An arginine in a loop just past the end of a helix was the most distinctive residue of the site considered here, on a bacterial LpdD-like chaperone-like domain-containing protein. The binder was a nanobody of 117 residues. All structures and outcomes below came from computation, and none was checked by experiment.

Target: MTTGHNITGESHNEVRLHTITEKGDDFEIVAIVYELSADCLVILYGGTRPHIGAVGMGQVRPSLRDAEKGSASSSVFTYVGHKEDMVAKTLAEELTRKLGRNTVVVAGIHWDALSEKAVQTITALCKALTGKIVEQLSP

Starting nanobody: QVQLVESGGGLVQPGGSLRLSCAASRSLSDFYYMGWYRQAPGKERESVASHYPGYPPLYADSVKGRFTISRDNAKNTVYLQMNSLKPEDTAVYYCTTRRFGRVSYSWGQGTQVTVSS

The predicted pose of the binder on its target:
């Protein structure tokens, strides 16, 4: 499910907000996407309690060899005791590369005692969210 | 889909100049990346110039100071100005782009540049 609307209402300095949801195998992950003119902020949450576990930061990195290697770099900060770093970093880098916009992903995804299959399902949902975000922001 | 058509190649003497054009079927504002590659006979294709909106252009060391990438948004055209041409610049030159939101690249058919006495 996706929605989009204009937060500011002003045509020149608009901030646009979209809400995108993916579901599978009793898991639900929500992306709240802010278009900040030339930049993008994604708040990604799911599980028993909303929180902030990690922040991934993607940066457009101009490259002479874009057609061979792409043109994004990324970094991640993870709060103590949290493991969303791979999701936050991976999504920020992929969105940056595909959107051509600096993208920050704030991730708070937590379920207790996940099986290996459940982790795979959640990973697939995060990848599916990336695709929907790109479609929503790149008409 | 994006169509790219290169033109402006030809035969030129060493020290001469050429301007290559790459006409696009879409607005240049749709492109995250625009670049020029070249391929000489028997060689791998190599990048010579890249441009990302909002960033300074990048150039291969072998052409830096001699080649300039530029654009004309009104004509949906990207240019490669090539000055002080050398025989080693002889190659087929290709324009390439990638649209915002896509991972695939569009390529032109190429234009031949020959630098010879």
């Amino acid at each position: 499910m996706t929605t989009g609307h204009n937060i500011t209402g002003e045509s020149h300095n608009e901030v646009r907000l979209h809400t995108i949801t993916e579901k599978g195998d009793d898991f639900e992950i929500v992306a709240i996407v802010y278009e900040l003119s030339a930049d993008c902020l994604v708040i990604l949450y799911g599980g028993t309690r909303p929180h902030i576990g990690a922040v991934g930061m993607g940066q457009v990195r101009p490259s002479l060899r874009d057609a061979e290697k792409g043109s994004a770099s990324s970094s991640v900060f993870t709060y103590v005791g949290h493991k969303e770093d791979m999701v936050a970093k991976t999504l920020a880098e992929e969105l940056t590369r595909k959107l051509g916009r600096n993208t920050v992903v704030v991730a708070g995804i937590h379920w207790d005692a996940l099986s290996e299959k459940a982790v795979q399902t959640i990973t697939a949902l995060c990848k599916a969210l990336t695709g929907k975000i790109v479609e929503q922001l790149s008409p | 889909q994006v169509q790219l058509v290169e033109s402006g190649g030809g035969l030129v003497q060493p020290g001469g100049s050429l301007r290559l054009s790459c006409a696009a079927s879409r607005s240049l504002s749709d492109f995250y990346y625009m670049g020029w590659y070249r391929q000489a006979p028997g060689k791998e294709r190599e990048s010579v110039a890249s441009h990302y909106p909002g960033y300074p252009p990048l150039y291969a060391d072998s052409v830096k100071g001699r080649f300039t990438i530029s654009r004309d948004n009104a004509k949906n055209t990207v240019y490669l100005q090539m000055n002080s041409l050398k025989p080693e610049d002889t190659a087929v030159y290709y324009c390439t782009t990638r649209r915002f939101g896509r991972v695939s690249y569009s390529w032109g058919q190429g234009t031949q540049v020959t630098v010879s006495s």

Positions were numbered sequentially along each chain, without an antibody numbering scheme. The starting nanobody, which had no reliably modelled binding position, served as the first lead.

The first step changed the binder's CDR2 by S to G at position 50, Y to N at position 52 and L to V at position 58, which was expected to lower affinity. All three replacements shrank a side chain, but neither design docked convincingly, so contacts offered no explanation.

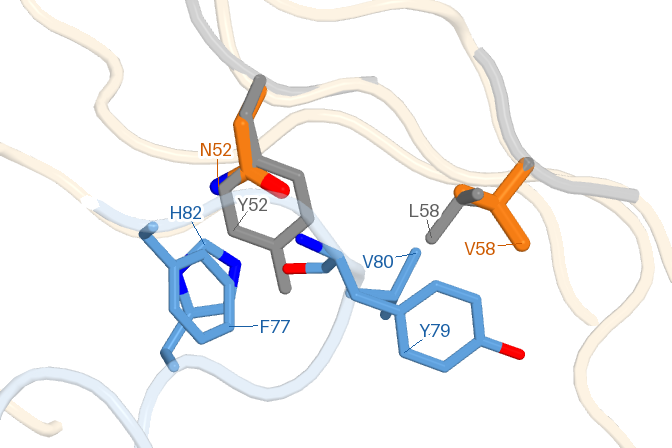
Positions 52 (Y to N) and 58 (L to V) near target F77, Y79, V80 and H82, with the old binder laid onto the new pose; close-ups show old side chains in gray, new ones in orange and target residues in blue. Only one of the repeated predictions is pictured each time, with dashes for its possible hydrogen bonds; the text follows the consensus of the predictions, so the two can differ.

With G to N at position 101, V to L at position 103 and Y to L at position 105 introduced into CDR3, predicted affinity rose sharply, and a credible complex appeared. Binder N101 hydrogen-bonded to target E35, R101 and S138 and the backbones of L99 and L137, also resting against both leucines. An amide can both donate and accept hydrogen bonds, which plausibly suited this mix of partners. Binder L103 lay against target K98 and V134, and binder L105 against A67 and E68. The three replacements shared the credit and entered the current lead.

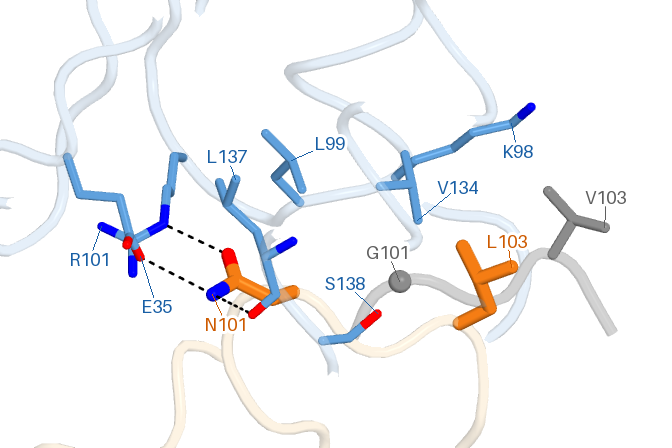
Positions 101 (G to N) and 103 (V to L), with target E35, K98, L99, R101, L137 and S138.

The binder with Y to W at position 59 in CDR2 and S to D at position 104 in CDR3 was a stronger predicted hit than the current lead, and both replacements were kept. Either aromatic ring only grazed target L64, and position 104 made no lasting contact. Binder R102 gained packing on target P139, while binder N101 lost target S138 and binder L103 lost V134. These shifts did not clearly explain the gain.

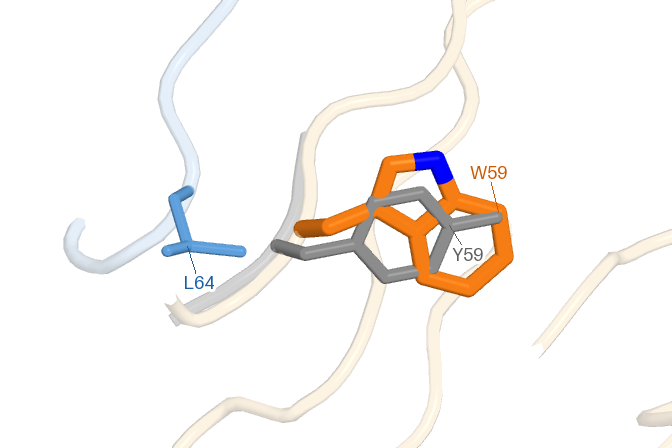
Y to W at position 59, beside target L64.

Replacing S to N at position 29 in CDR1 and R to Q at position 98 in CDR3 was expected to lower affinity greatly, and the complex could no longer be modelled reliably. Binder S29 had hydrogen-bonded and packed with target H12, while binder R98 had bonded to the backbones of target A67, R97 and K98. Glutamine is shorter and has fewer donors, so it may have failed to bridge that loop and helix, though position 29 could also have contributed.

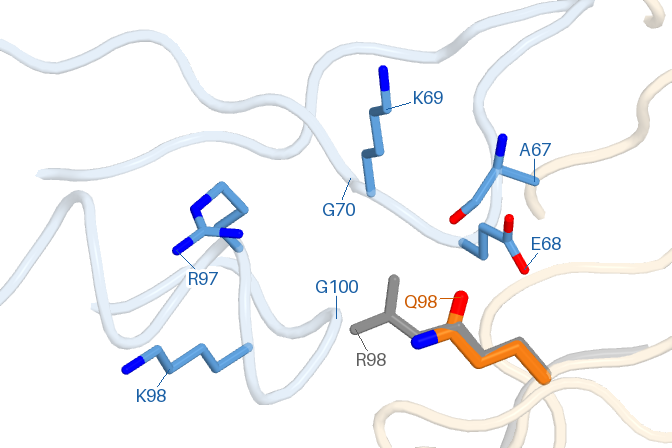
R to Q at position 98, laid onto the earlier pose near target A67, R97 and K98.

With F to Y at position 100 introduced into CDR3, predicted affinity held steady. Both rings sat against target A38, G100 and R101, and the added hydroxyl found no partner, suggesting that the ring did the work. The current lead kept phenylalanine.

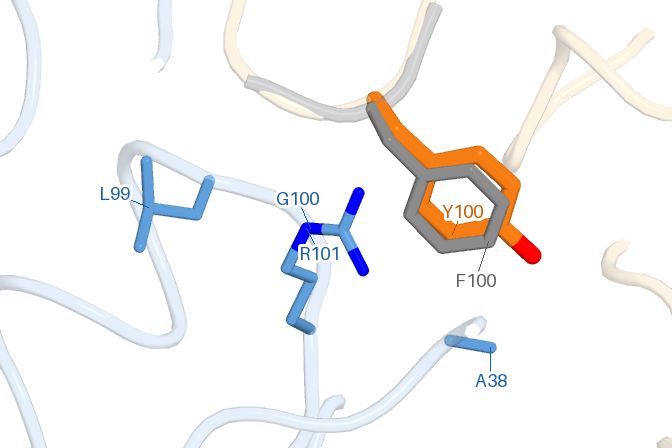
F to Y at position 100, with target A38, L99, G100 and R101.

The binder with N to G at position 101 and L to E at position 103 was a much weaker predicted hit than the current lead. Glycine gave up the asparagine's network, leaving a backbone hydrogen bond to target K98. Binder E103 still packed on that lysine and added a salt bridge, while binder Y52 lost target S63 and binder R98 shifted from target R97 toward E68 and K69. The new charge pair apparently could not offset the losses.

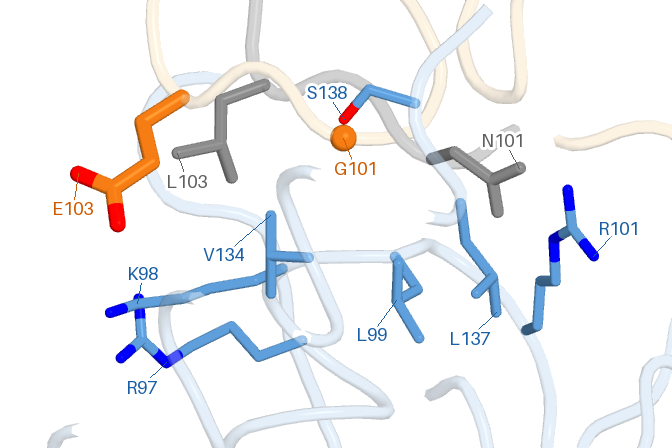
Positions 101 (N to G) and 103 (L to E), with target K98, L99, R101 and L137.

A step combining R to G at position 26 and Y to W at position 32 in CDR1 with Y to Q at position 55 in CDR2 was expected to lower affinity greatly. Binder W32 reached target V60 as well as G100. However, the salt bridge from binder R26 to target E10 vanished, and binder Q55 stayed against target P62 without the tyrosine's hydrogen bond to the V60 backbone. Either polar loss, or the bulkier ring, could have been responsible.

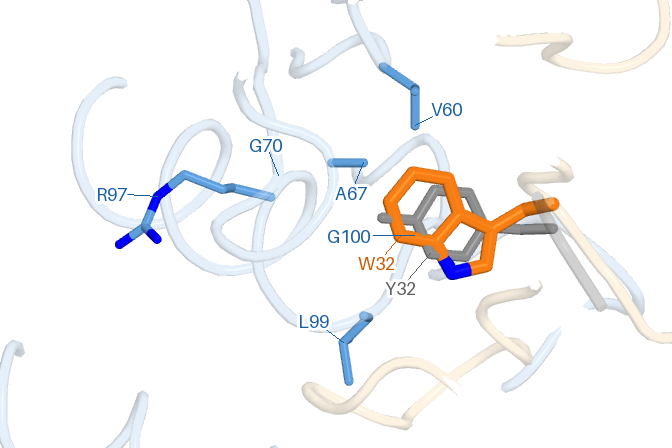
Y to W at position 32, with target V60, A67, R97 and G100.

With Y to H at position 55 and N to G at position 101 introduced, predicted affinity fell steeply. Binder H55 still met target P62 but lacked the bond to V60, perhaps for want of reach. Binder G101 merely brushed target K98, V134 and S138, and binder Y52 again lost target S63. Glycine at 101 had now accompanied a large drop with different partner replacements, pointing to the asparagine without isolating it.

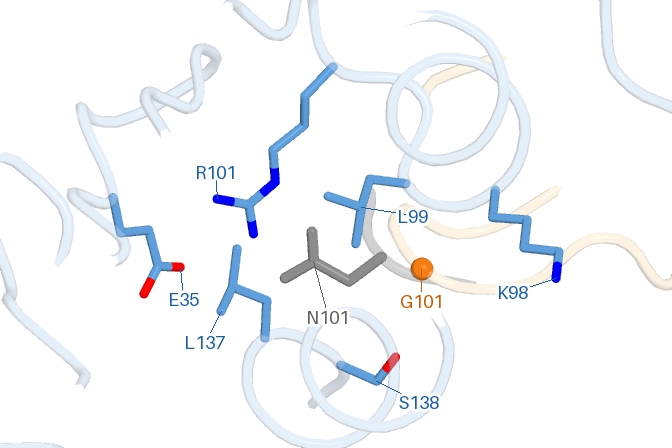
N to G at position 101, with target E35, L99, R101 and L137.

The binder with Y to F at position 32 was a stronger predicted hit than the current lead and took its place. Both rings packed on target G100, so the contacts did not explain the gain. The tyrosine hydroxyl had no hydrogen bond to the target in the previous lead, and removing it may have spared the cost of burying an unpaired polar group.

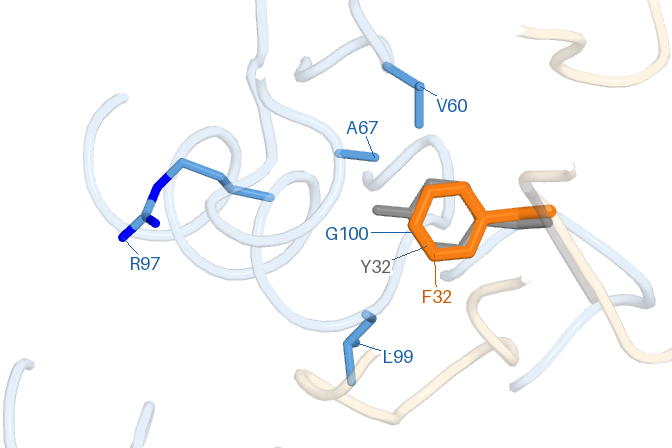
Y to F at position 32, with target V60, R97, L99 and G100.

The replacement L to V at position 105 was expected to lower affinity. Leucine had covered target A67 and E68, whereas the shorter valine reached only E68. Binder Y37 and R98 gained hydrogen bonds to target E68, but binder Y52 and Y55 lost theirs to the backbones of target S63 and V60. The longer side chain may have helped seat CDR2 as well.

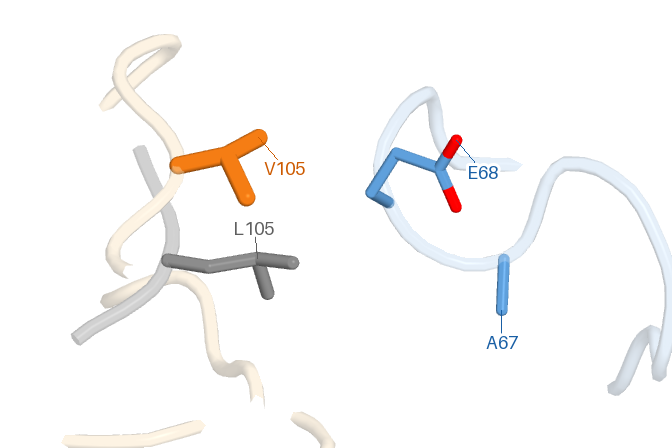
L to V at position 105, beside target A67 and E68.

With Y to H at position 55, N to S at position 101 and L to E at position 103 introduced, predicted affinity fell steeply. Binder S101 preserved hydrogen bonds to the backbones of target L99 and L137 but missed E35 and R101, so a small hydroxyl seemed only a partial substitute for the amide. Binder H55 again lacked the bond to target V60, and binder E103 touched target K98 without a salt bridge. Binder R98 also lost its bond to that lysine's backbone.

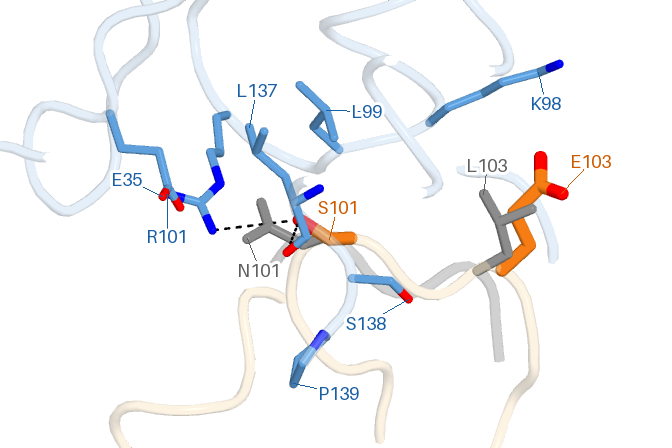
Positions 101 (N to S) and 103 (L to E), with target E35, K98, L99, R101 and L137.

The binder with Y to F at position 52, R to K at position 98 and N to D at position 101 was a much weaker predicted hit than the current lead, with no dependable docking. Each replacement looked conservative yet reduced hydrogen-bond donors. Phenylalanine lacked the hydroxyl available to the target S63 backbone, lysine lacked arginine's broad guanidinium, and aspartate would have brought a negative charge near target E35. Their separate effects remained unknown.

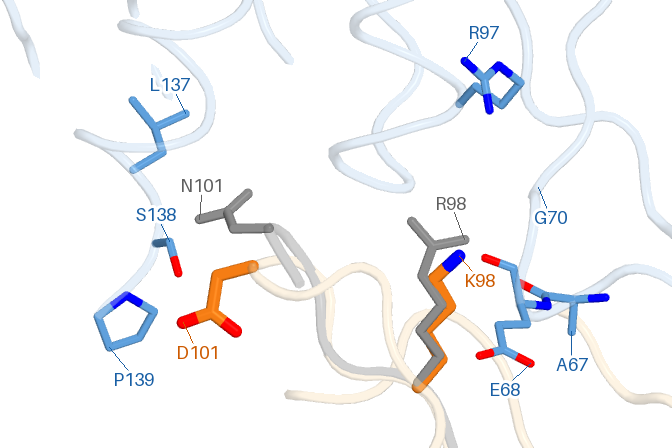
Positions 101 (N to D) and 98 (R to K), laid onto the earlier pose near target A67, R97 and L137.

Changing S to H at position 50 and Y to W at position 55 was expected to lower affinity greatly. Binder W55 retained the contacts with target V60 and P62 and added R61. Binder S50 had hydrogen-bonded to the backbones of target S63 and L64, whereas histidine only leaned on A67. Binder S47 also lost packing on target L64, and binder Y52 lost S63, suggesting that the larger residue at 50 displaced this loop.

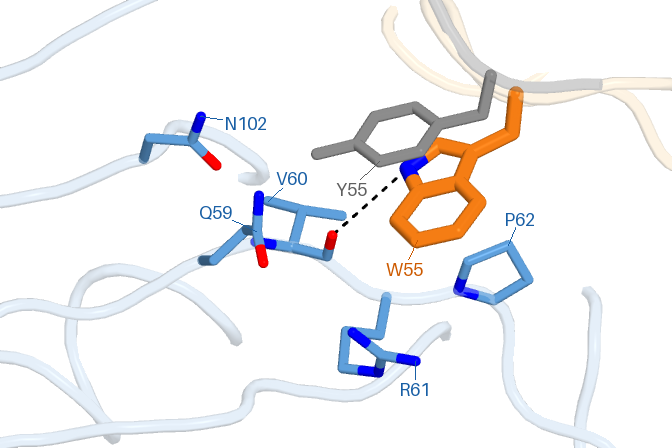
Y to W at position 55, with target V60, R61 and P62.

With Y to E at position 33 introduced into CDR1, predicted affinity fell steeply. The glutamate traded packing on target A67 for a salt bridge with K69, while binder S47 and S50 lost their hydrogen bonds to the backbone of the target's S63–L64 stretch. The ring probably helped position that loop, which the charge pair could not do.

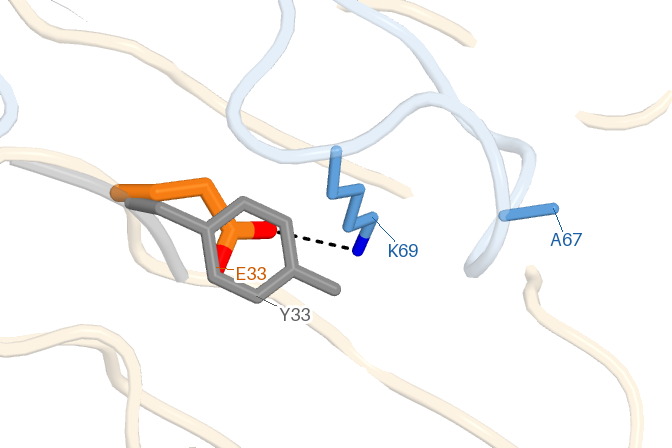
Y to E at position 33, beside target A67 and K69.

The binder with Y to N at position 33, Y to R at position 52 and N to G at position 101 was a much weaker predicted hit than the current lead and could not be placed reliably. This step removed the rings lying against target A67 and V60, P62 and S63, along with the amide serving target E35 and R101. Weakening both regions together was probably too much.

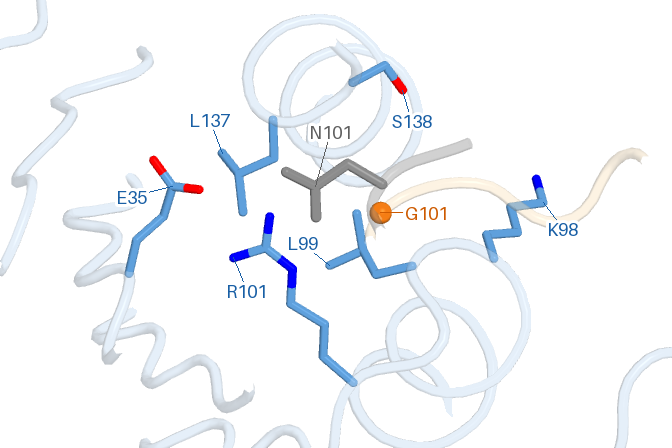
N to G at position 101, with target E35, K98, L99, R101 and L137.

Replacing P to S at position 53 in CDR2 and F to Y at position 100 was expected to leave affinity intact. Neither residue at 53 held a contact with the target, and the ring at 100 kept its partners. Packing on target V60 simply passed from binder Y52 to Y55. The current lead was retained.

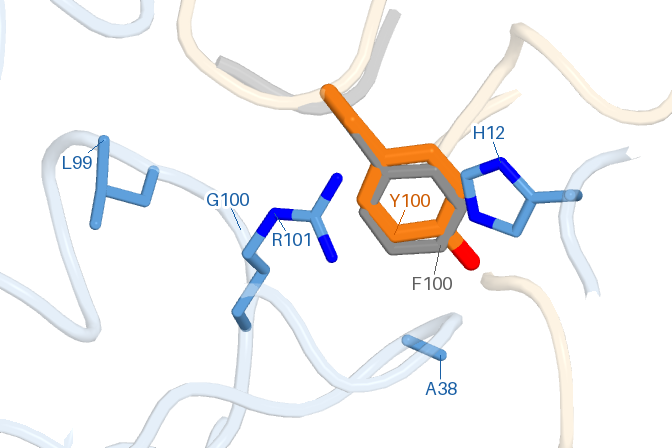
F to Y at position 100, with target H12, A38, G100 and R101.

With Y to H at position 52 introduced, predicted affinity fell. Tyrosine had spanned target V60, P62 and S63 and bonded to the S63 backbone, while histidine touched only P62. Binder F32 picked up target V60, but binder S50 and Y55 lost hydrogen bonds to target L64 and V60. The smaller ring seemed unable to support the same fit.

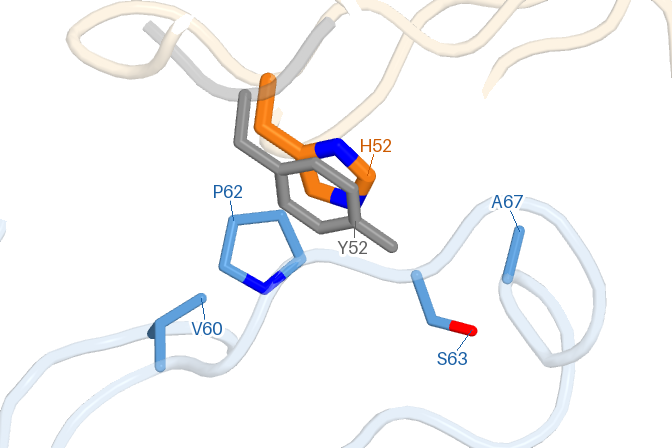
Y to H at position 52, with target V60, P62, S63 and A67.

The best design overall carried F32, W59, N101, L103, D104 and L105. It had a confidently modelled interface and far better predicted binding than the start.

Its sequence was: QVQLVESGGGLVQPGGSLRLSCAASRSLSDFFYMGWYRQAPGKERESVASHYPGYPPLWADSVKGRFTISRDNAKNTVYLQMNSLKPEDTAVYYCTTRRFNRLDLSWGQGTQVTVSS

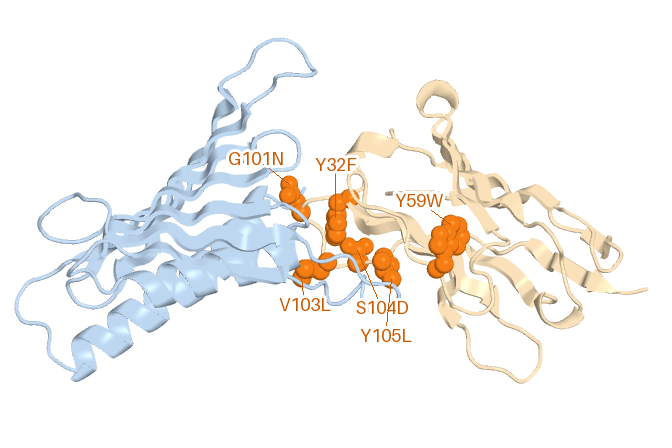
The final complex, with the target pale blue, the binder pale orange and side chains that differ from the start as orange spheres.

The predictions favored a binder that paired with exposed target backbone in two neighboring regions. Around the target's helix ends, they favored asparagine at binder position 101, serving target E35, R101, L99 and L137, and arginine at binder position 98, bridging target A67, R97 and K98, although neither was varied alone. Binder position 100 accepted phenylalanine or tyrosine, position 32 preferred phenylalanine to tyrosine, and leucine at 103 lay against target K98.

Along the target's V60–E68 stretch, the predictions favored small serines at binder positions 47 and 50, tyrosines at 33, 52 and 55, and leucine at 105, with binder L58 adding packing. They argued against shortening the side chains at 52, 101 or 105, and probably against bulk at 50. Glutamates at 33 or 103 appeared only in designs predicted to bind much more weakly, even when they formed salt bridges with target lysines.